Nanobody variants against an integron gene cassette protein

The starting design is a 125-residue nanobody that sits against the helices and a neighboring strand of its target, an integron gene cassette protein. All structures and changes in binding described here are computed, and none has been checked by experiment.

Target sequence: MKKTFALTHEKKAPARLVDAIKNELKKYLKRERAKALPNDVDFWDFACRFGADEASAKPLHLAEMNAALDQAEATGWTSCYIEIIAKPGHRSTKG

Starting nanobody: QVQLQESGGGLVQPGSSLRLSCAASGFTFDKYIMHWVRQAPGKGPEWVSIIDSNYFMIRYATSVKGRFSISRDNPSKTLYLQMNSLRPEDSAVYYCARQRLGSTDYESLVGIDYRGQGTQVTVSS

Folding the sequences together gives this model.
């Protein structure tokens, strides 16, 4: 996924827009995790980038996405760019 | 004060299923990443699974992948672990655990700031 989302709307509060974005991400990630794993892959992991636009987007751990969306709302951003690219995940044998 | 109360453990046969529950109170549950951790007799604690507040990140230890499923219900402040195809090596005390806010130590014990008293799971033939 590489997508820009509006955080402002004439009739919807920013919090409503953020909730809709979170639901779209949840559905997207569920579909991506359900895809068949190649040999030598333990799970689907994800490389994420997040920012006000594509040019300013920076790497973000997937676990930080909820807080990042809430912060963009609180700061008053008018839009955000979200990039989530599936990548092979490997479990350390150490645990 | 933070409280995590696990339940749903028991004595079962190999191949059985159990569903563990964890009731959380004393903190804003939906802000926290949550874990399951287990500890077998005579062994150190083992990280089992992680889930964030909106199901964006869900991961499992290799030893339980494909058999265990973590979930949460934020309105009821409850964390779950569905354990299928149980094996004798799954016998342990299972702990519900909370990730410390701001920690970047995912999939390990290092980022955990609180765990409950645990629920015993025993799988014996």
């Amino acid at each position: 996924m590489k997508k820009t989302f509006a955080l402002t709307h004439e009739k919807k509060a920013p919090a409503r827009l953020v909730d809709a974005i979170k639901n779209e991400l949840k559905k997207y990630l569920k579909r991506e995790r359900a895809k068949a794993l190649p040999n030598d892959v333990d799970f689907w992991d994800f490389a994420c980038r997040f920012g006000a636009d594509e040019a300013s987007a920076k790497p973000l751990h997937l676990a930080e996405m909820n807080a990042a969306l809430d912060q963009a709302e609180a700061t008053g951003w008018t839009s955000c760019y979200i990039e989530i690219i599936a990548k092979p995940g490997h479990r350390s044998t150490k645990g | 004060q933070v409280q995590l109360q696990e339940s749903g453990g028991g004595l079962v046969q190999p191949g059985s299923s159990l569903r563990l529950s964890c009731a959380a109170s004393g903190f804003t549950f939906d802000k926290y990443i949550m874990h399951w951790v287990r500890q077998a007799p005579g062994k150190g604690p083992e990280w089992v699974s992680i889930i964030d507040s909106n199901y964006f990140m869900i991961r499992y230890a290799t030893s339980v992948k494909g058999r265990f499923s973590i979930s949460r219900d934020n309105p009821s402040k409850t964390l779950y672990l569905q354990m299928n195809s149980l094996r004798p090596e799954d016998s342990a005390v299972y702990y519900c655990a909370r990730q410390r806010l701001g920690s970047t130590d995912y999939e390990s014990l290092v980022g955990i700031d609180y765990r409950g008293q645990g629920t015993q799971v025993t799988v014996s033939s």

Numbering runs sequentially along each chain. CDR2 supplies much of the interface: its Phe56 lies in a largely hydrophobic pocket between the target's helices, and its Arg59 pairs with Asp45 on the target's strand. From CDR3, Tyr106 rests around target Ala63, while Glu107 forms a salt bridge with target Arg91, which the framework also touches. Every edit is made in the nanobody, and each candidate is compared with its parent, the best design so far.

1. Asp52Leu and Tyr55Asn both alter CDR2. Asp52 grazes target Leu62 and Asn66, while Tyr55 lies against target Lys26 and has a backbone hydrogen bond with Arg33. Computed binding goes down sharply, and no reliable pose emerges. Losing the ring against the lysine could explain this, but either edit may be responsible.

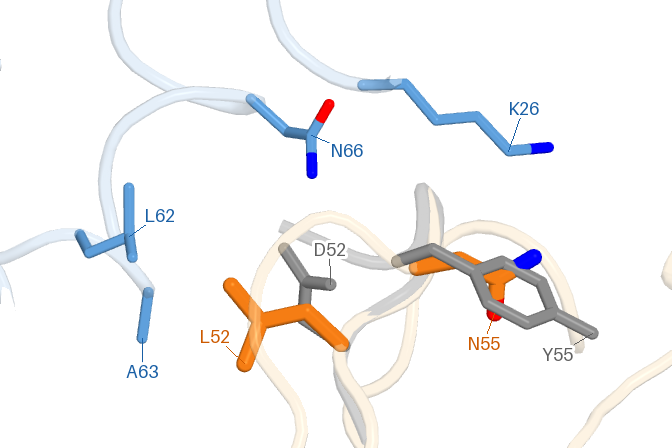
Asp52Leu and Tyr55Asn on the parent's pose, with old side chains gray, new ones orange, and target Lys26, Leu62, Ala63 and Asn66 blue. Throughout, dashed lines are the polar contacts of just the one model drawn; a bond that most other predictions lack is treated as absent in the text.

2. Phe56Ile replaces the ring lying among target Lys22, Leu25, Lys26, Leu29, Leu62, Met65 and Asn66. The edit is predicted to be severely damaging, and the nanobody's placement becomes uncertain. Isoleucine is still hydrophobic, so the trouble may be its shape, which branches right beside the backbone.

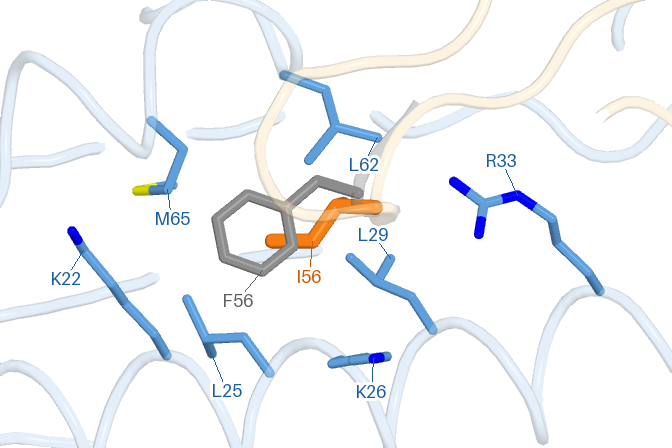
Phe56Ile on the parent's pose, among target Leu25, Leu29, Leu62 and Met65.

3. In CDR3, Tyr106Ser removes a side chain that covers target His61 and Ala63 and hydrogen-bonds to Glu64. Computed binding drops steeply, with no dependable pose. Serine keeps a hydroxyl but is probably too short to reach this patch.

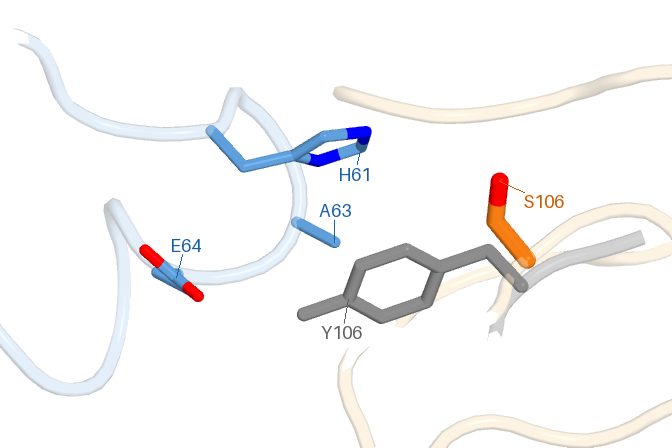
Tyr106Ser on the parent's pose, beside target His61, Ala63 and Glu64.

4. Tyr106Met offers the same target residues, His61, Ala63 and Glu64, a long, flexible side chain. The prediction is heavy damage and an unsettled complex. Methionine has neither a flat ring nor a hydroxyl, which suggests that nonpolar bulk alone is insufficient here.

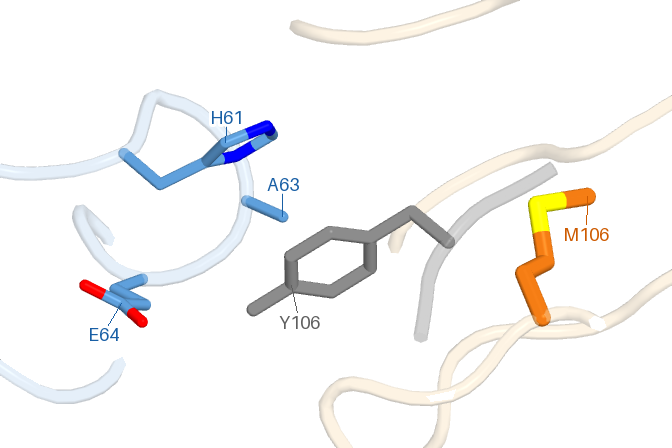
Tyr106Met on the parent's pose, beside target His61, Ala63 and Glu64.

5. Ile33Val shortens a CDR1 residue that just reaches target Ala63, and Asn54Leu replaces a CDR2 residue hydrogen-bonded to target Asn66. Computed binding goes down, and the new contacts cannot be trusted. Valine may fall short of the target, or leucine may crowd it.

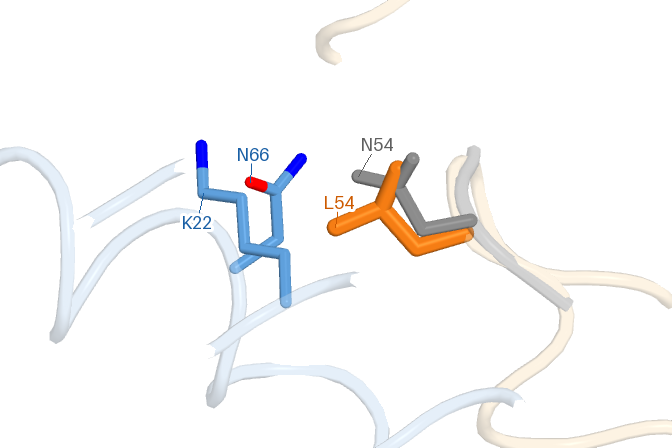
Asn54Leu near target Lys22 and Asn66.

6. Ile33Gly removes the side chain near target Ala63, while Arg59Lys changes the CDR2 residue that leans on target Phe43 and forms a salt bridge with Asp45. Together they are predicted to be very damaging, leaving no clear pose. Lysine keeps the charge without arginine's flat guanidinium group, and glycine may loosen CDR1; either could matter.

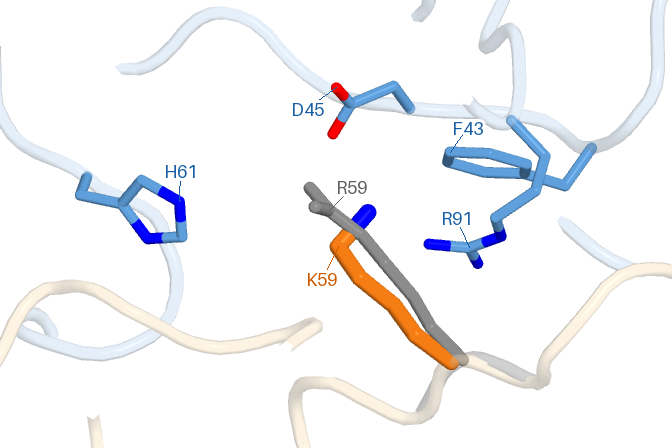
Arg59Lys on the parent's pose, with target Phe43, Asp45, His61 and Arg91.

7. Phe56Tyr adds a hydroxyl to the ring surrounded by target Leu25, Leu29, Leu62 and Met65. Computed binding falls far below the parent's, with no convincing placement. The pocket probably lacks room or a hydrogen-bond partner for this polar tip.

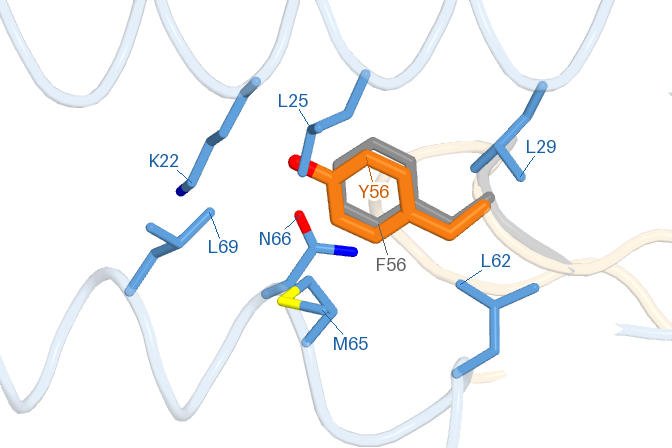
Phe56Tyr on the parent's pose, among target Leu25, Leu29, Met65 and Leu69.

8. Phe56Ser and Tyr106Leu take one ring from the target's helical pocket and another from its His61 and Ala63. The pair is predicted to be highly damaging, and the pose is unresolved. Serine would leave the pocket mostly empty, though its effect cannot be separated from leucine's.

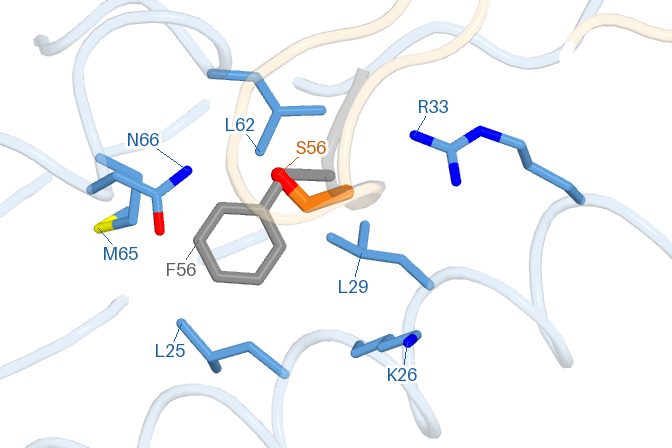
Phe56Ser on the parent's pose, among target Leu25, Leu29, Leu62 and Met65.

9. Asn54Ala trims away the CDR2 amide that hydrogen-bonds to target Asn66. Computed binding goes up greatly, and this candidate becomes the parent. Ala54 now rests against that asparagine, while nanobody Ser53 takes over the hydrogen bond. Phe56 reaches target Leu69, and framework Thr62 hydrogen-bonds to target Arg91. Nanobody Trp47, Tyr55 and Met57 give up contacts with target Arg91, Arg33 and Leu62, respectively. The smaller side chain seems to let CDR2 settle into a better fit.

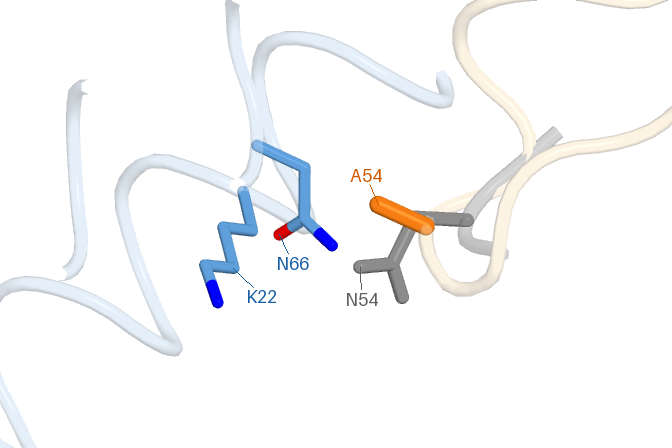
Asn54Ala near target Lys22 and Asn66.

10. Ile33Met lengthens the CDR1 residue that skims target Ala63. It is predicted to be advantageous and is carried forward. Met33 makes fuller contact with the alanine, although nanobody Tyr106 loses its hydrogen bond to target Glu64. An unbranched chain probably spans the gap to this small nonpolar surface more easily.

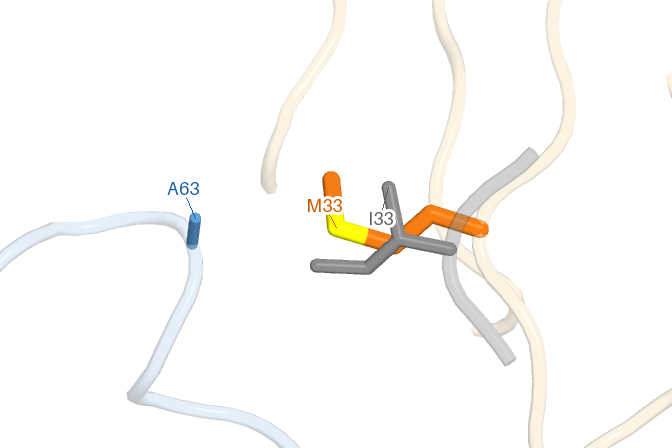
Ile33Met beside target Ala63.

11. Tyr55Phe removes the hydroxyl from the ring against target Lys26, and Tyr106Ser removes the ring over target His61 and Ala63. Computed binding goes down a long way, with no trustworthy pose. Tyr106Ser could account for this, given candidate 3, so little can be learned about Tyr55Phe.

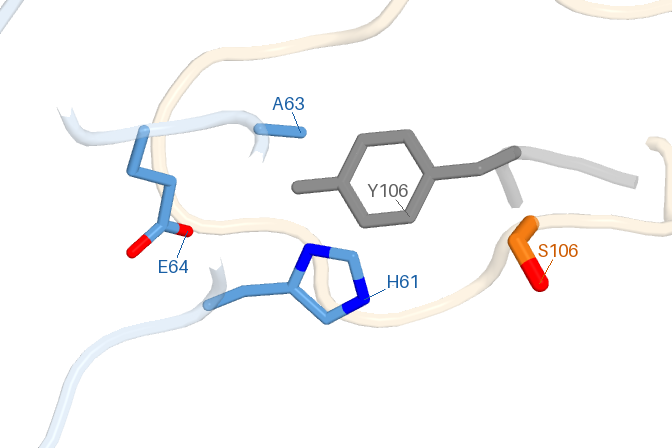
Tyr106Ser beside target His61, Ala63 and Glu64.

12. Ser53Lys puts a long, charged side chain where CDR2 now hydrogen-bonds to target Asn66. Severe damage is predicted, and the binding geometry is uncertain. Lysine likely cannot reproduce serine's short link so close to the helix.

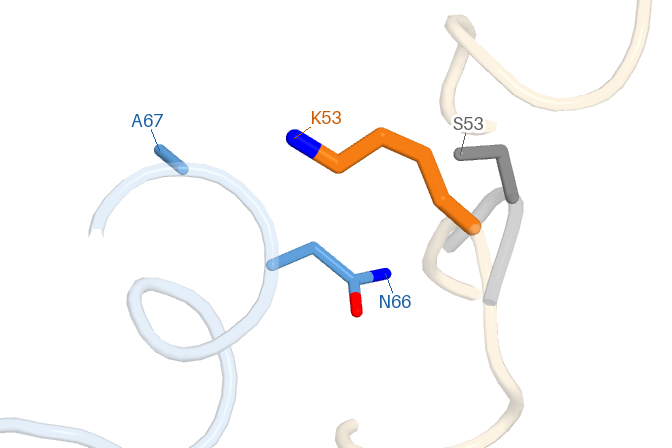
Ser53Lys beside target Asn66 and Ala67.

13. Ile58Tyr enlarges a CDR2 residue that brushes target Arg33, while Tyr106Arg brings a positive charge to the contact with target His61 and Ala63. Computed binding falls sharply, and no firm pose remains. Arginine might in principle pair with target Glu64, but any such attraction apparently fails to offset the lost ring, the added bulk at position 58, or both.

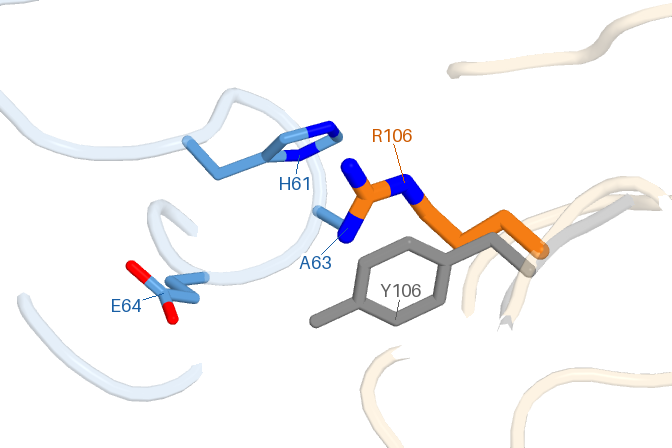
Tyr106Arg on the parent's pose, beside target His61, Ala63 and Glu64.

14. Ser53Val replaces the hydroxyl bonded to target Asn66. Arg59Gly removes the side chain that engages target Phe43 and Asp45 but also lies near the like charge of target Arg33. The combination is predicted to be strongly damaging and cannot be placed reliably. The lost polar links probably outweigh any relief from repulsion.

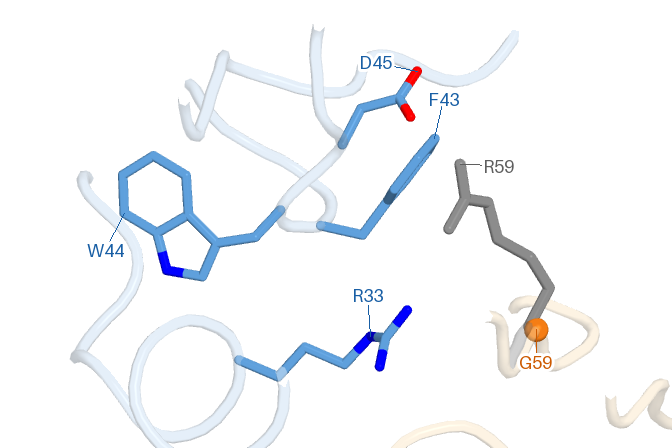
Arg59Gly on the parent's pose, with target Arg33, Phe43, Trp44 and Asp45.

15. Tyr55Arg exchanges the CDR2 ring lying along target Lys26 for a charged chain. There is a large drop in computed binding, and the pose is in doubt. Repulsion is a plausible cause, since this face of the target carries Lys22, Lys26 and Arg33, and the loss of the ring may add to it.

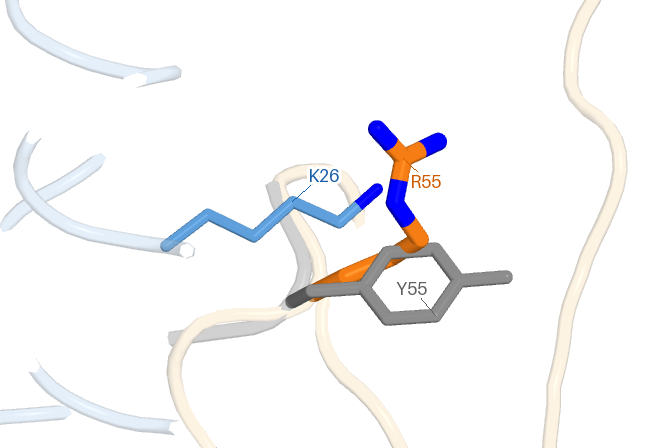
Tyr55Arg on the parent's pose, beside target Lys26.

16. Phe56Leu shrinks the residue filling the helical pocket, and Thr104Lys changes a CDR3 residue with no lasting target contact. Computed binding goes up, so both edits pass into the parent. Leu56 keeps target Leu25, Lys26, Leu29, Met65 and Asn66, plus the backbone hydrogen bond with Arg33, but lets go of Lys22, Leu62 and Leu69. Nanobody Ala54 picks up target Lys22. Lys104 only brushes target Glu64, to which Tyr106 regains its hydrogen bond. Leucine, branching farther out than isoleucine, may suit the pocket, and lysine may add charge attraction, but neither edit can be credited alone.

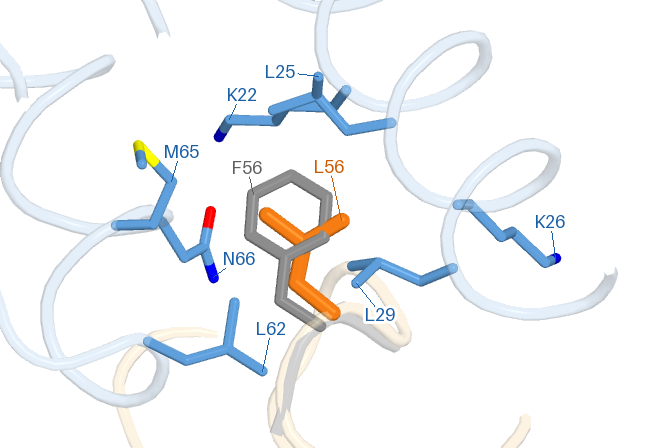
Phe56Leu among target Leu25, Lys26, Leu29, Met65 and Asn66.

17. Met33Val shortens the CDR1 side chain touching target Ala63, and Met57Tyr puts a ring where CDR2 meets target His61 and Ala63. These edits are predicted to be very damaging, with no reliable pose. Either lost reach at position 33 or crowding at position 57 could be involved.

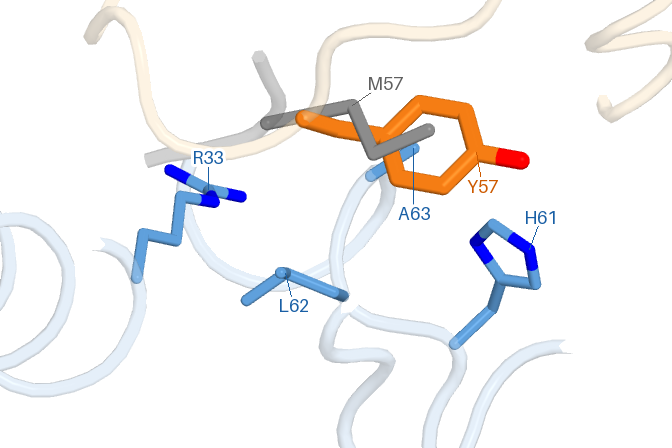
Met57Tyr near target Arg33, His61, Leu62 and Ala63.

18. Met57Tyr now comes alone, again replacing the methionine against target His61 and Ala63. It is predicted to be tolerated, with binding about unchanged, and the parent stays. Tyr57 adds contact with target Leu62, perhaps offset by nanobody Arg59 lying near target Arg33. The comparison points to Met33Val as the main cause of the loss in candidate 17.

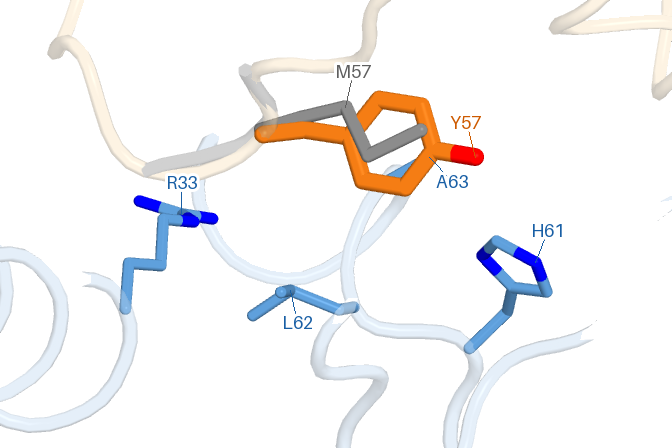
Met57Tyr with target Arg33, His61, Leu62 and Ala63.

The best design overall is candidate 16, which carries Ile33Met, Asn54Ala, Phe56Leu and Thr104Lys. Its computed binding is far above that of the starting design, and its interface is predicted with confidence.

Final nanobody: QVQLQESGGGLVQPGSSLRLSCAASGFTFDKYMMHWVRQAPGKGPEWVSIIDSAYLMIRYATSVKGRFSISRDNPSKTLYLQMNSLRPEDSAVYYCARQRLGSKDYESLVGIDYRGQGTQVTVSS

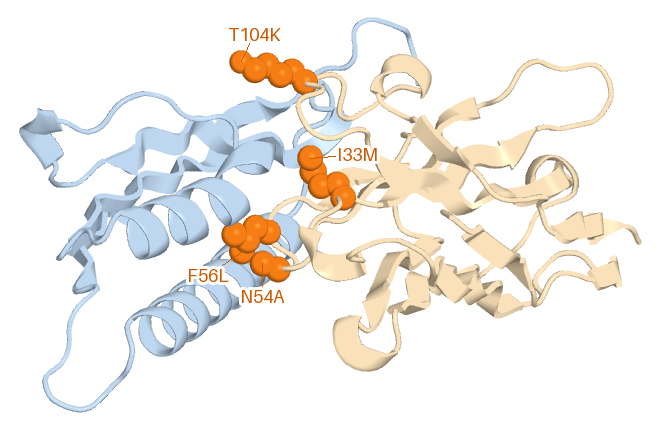
The whole final complex, with the target pale blue, the nanobody pale orange and the side chains that differ from the start as orange spheres.

Against this target, the predictions favor a closely fitted CDR2. On the nanobody, that means leucine or phenylalanine at 56 for the helical pocket, a small alanine at 54, serine at 53 to bond with target Asn66, and tyrosine at 55 along target Lys26. Around target Ala63, they favor methionine's reach at 33 and tyrosine at 106, while position 57 accepts methionine or tyrosine. The best design also retains the salt bridges from Arg59 to target Asp45 and from Glu107 to target Arg91, though neither is tested in isolation.

The predictions argue against isoleucine or tyrosine at 56, long positive side chains at 53 or 55, a short side chain at 33, and loss of the aromatic ring at 106.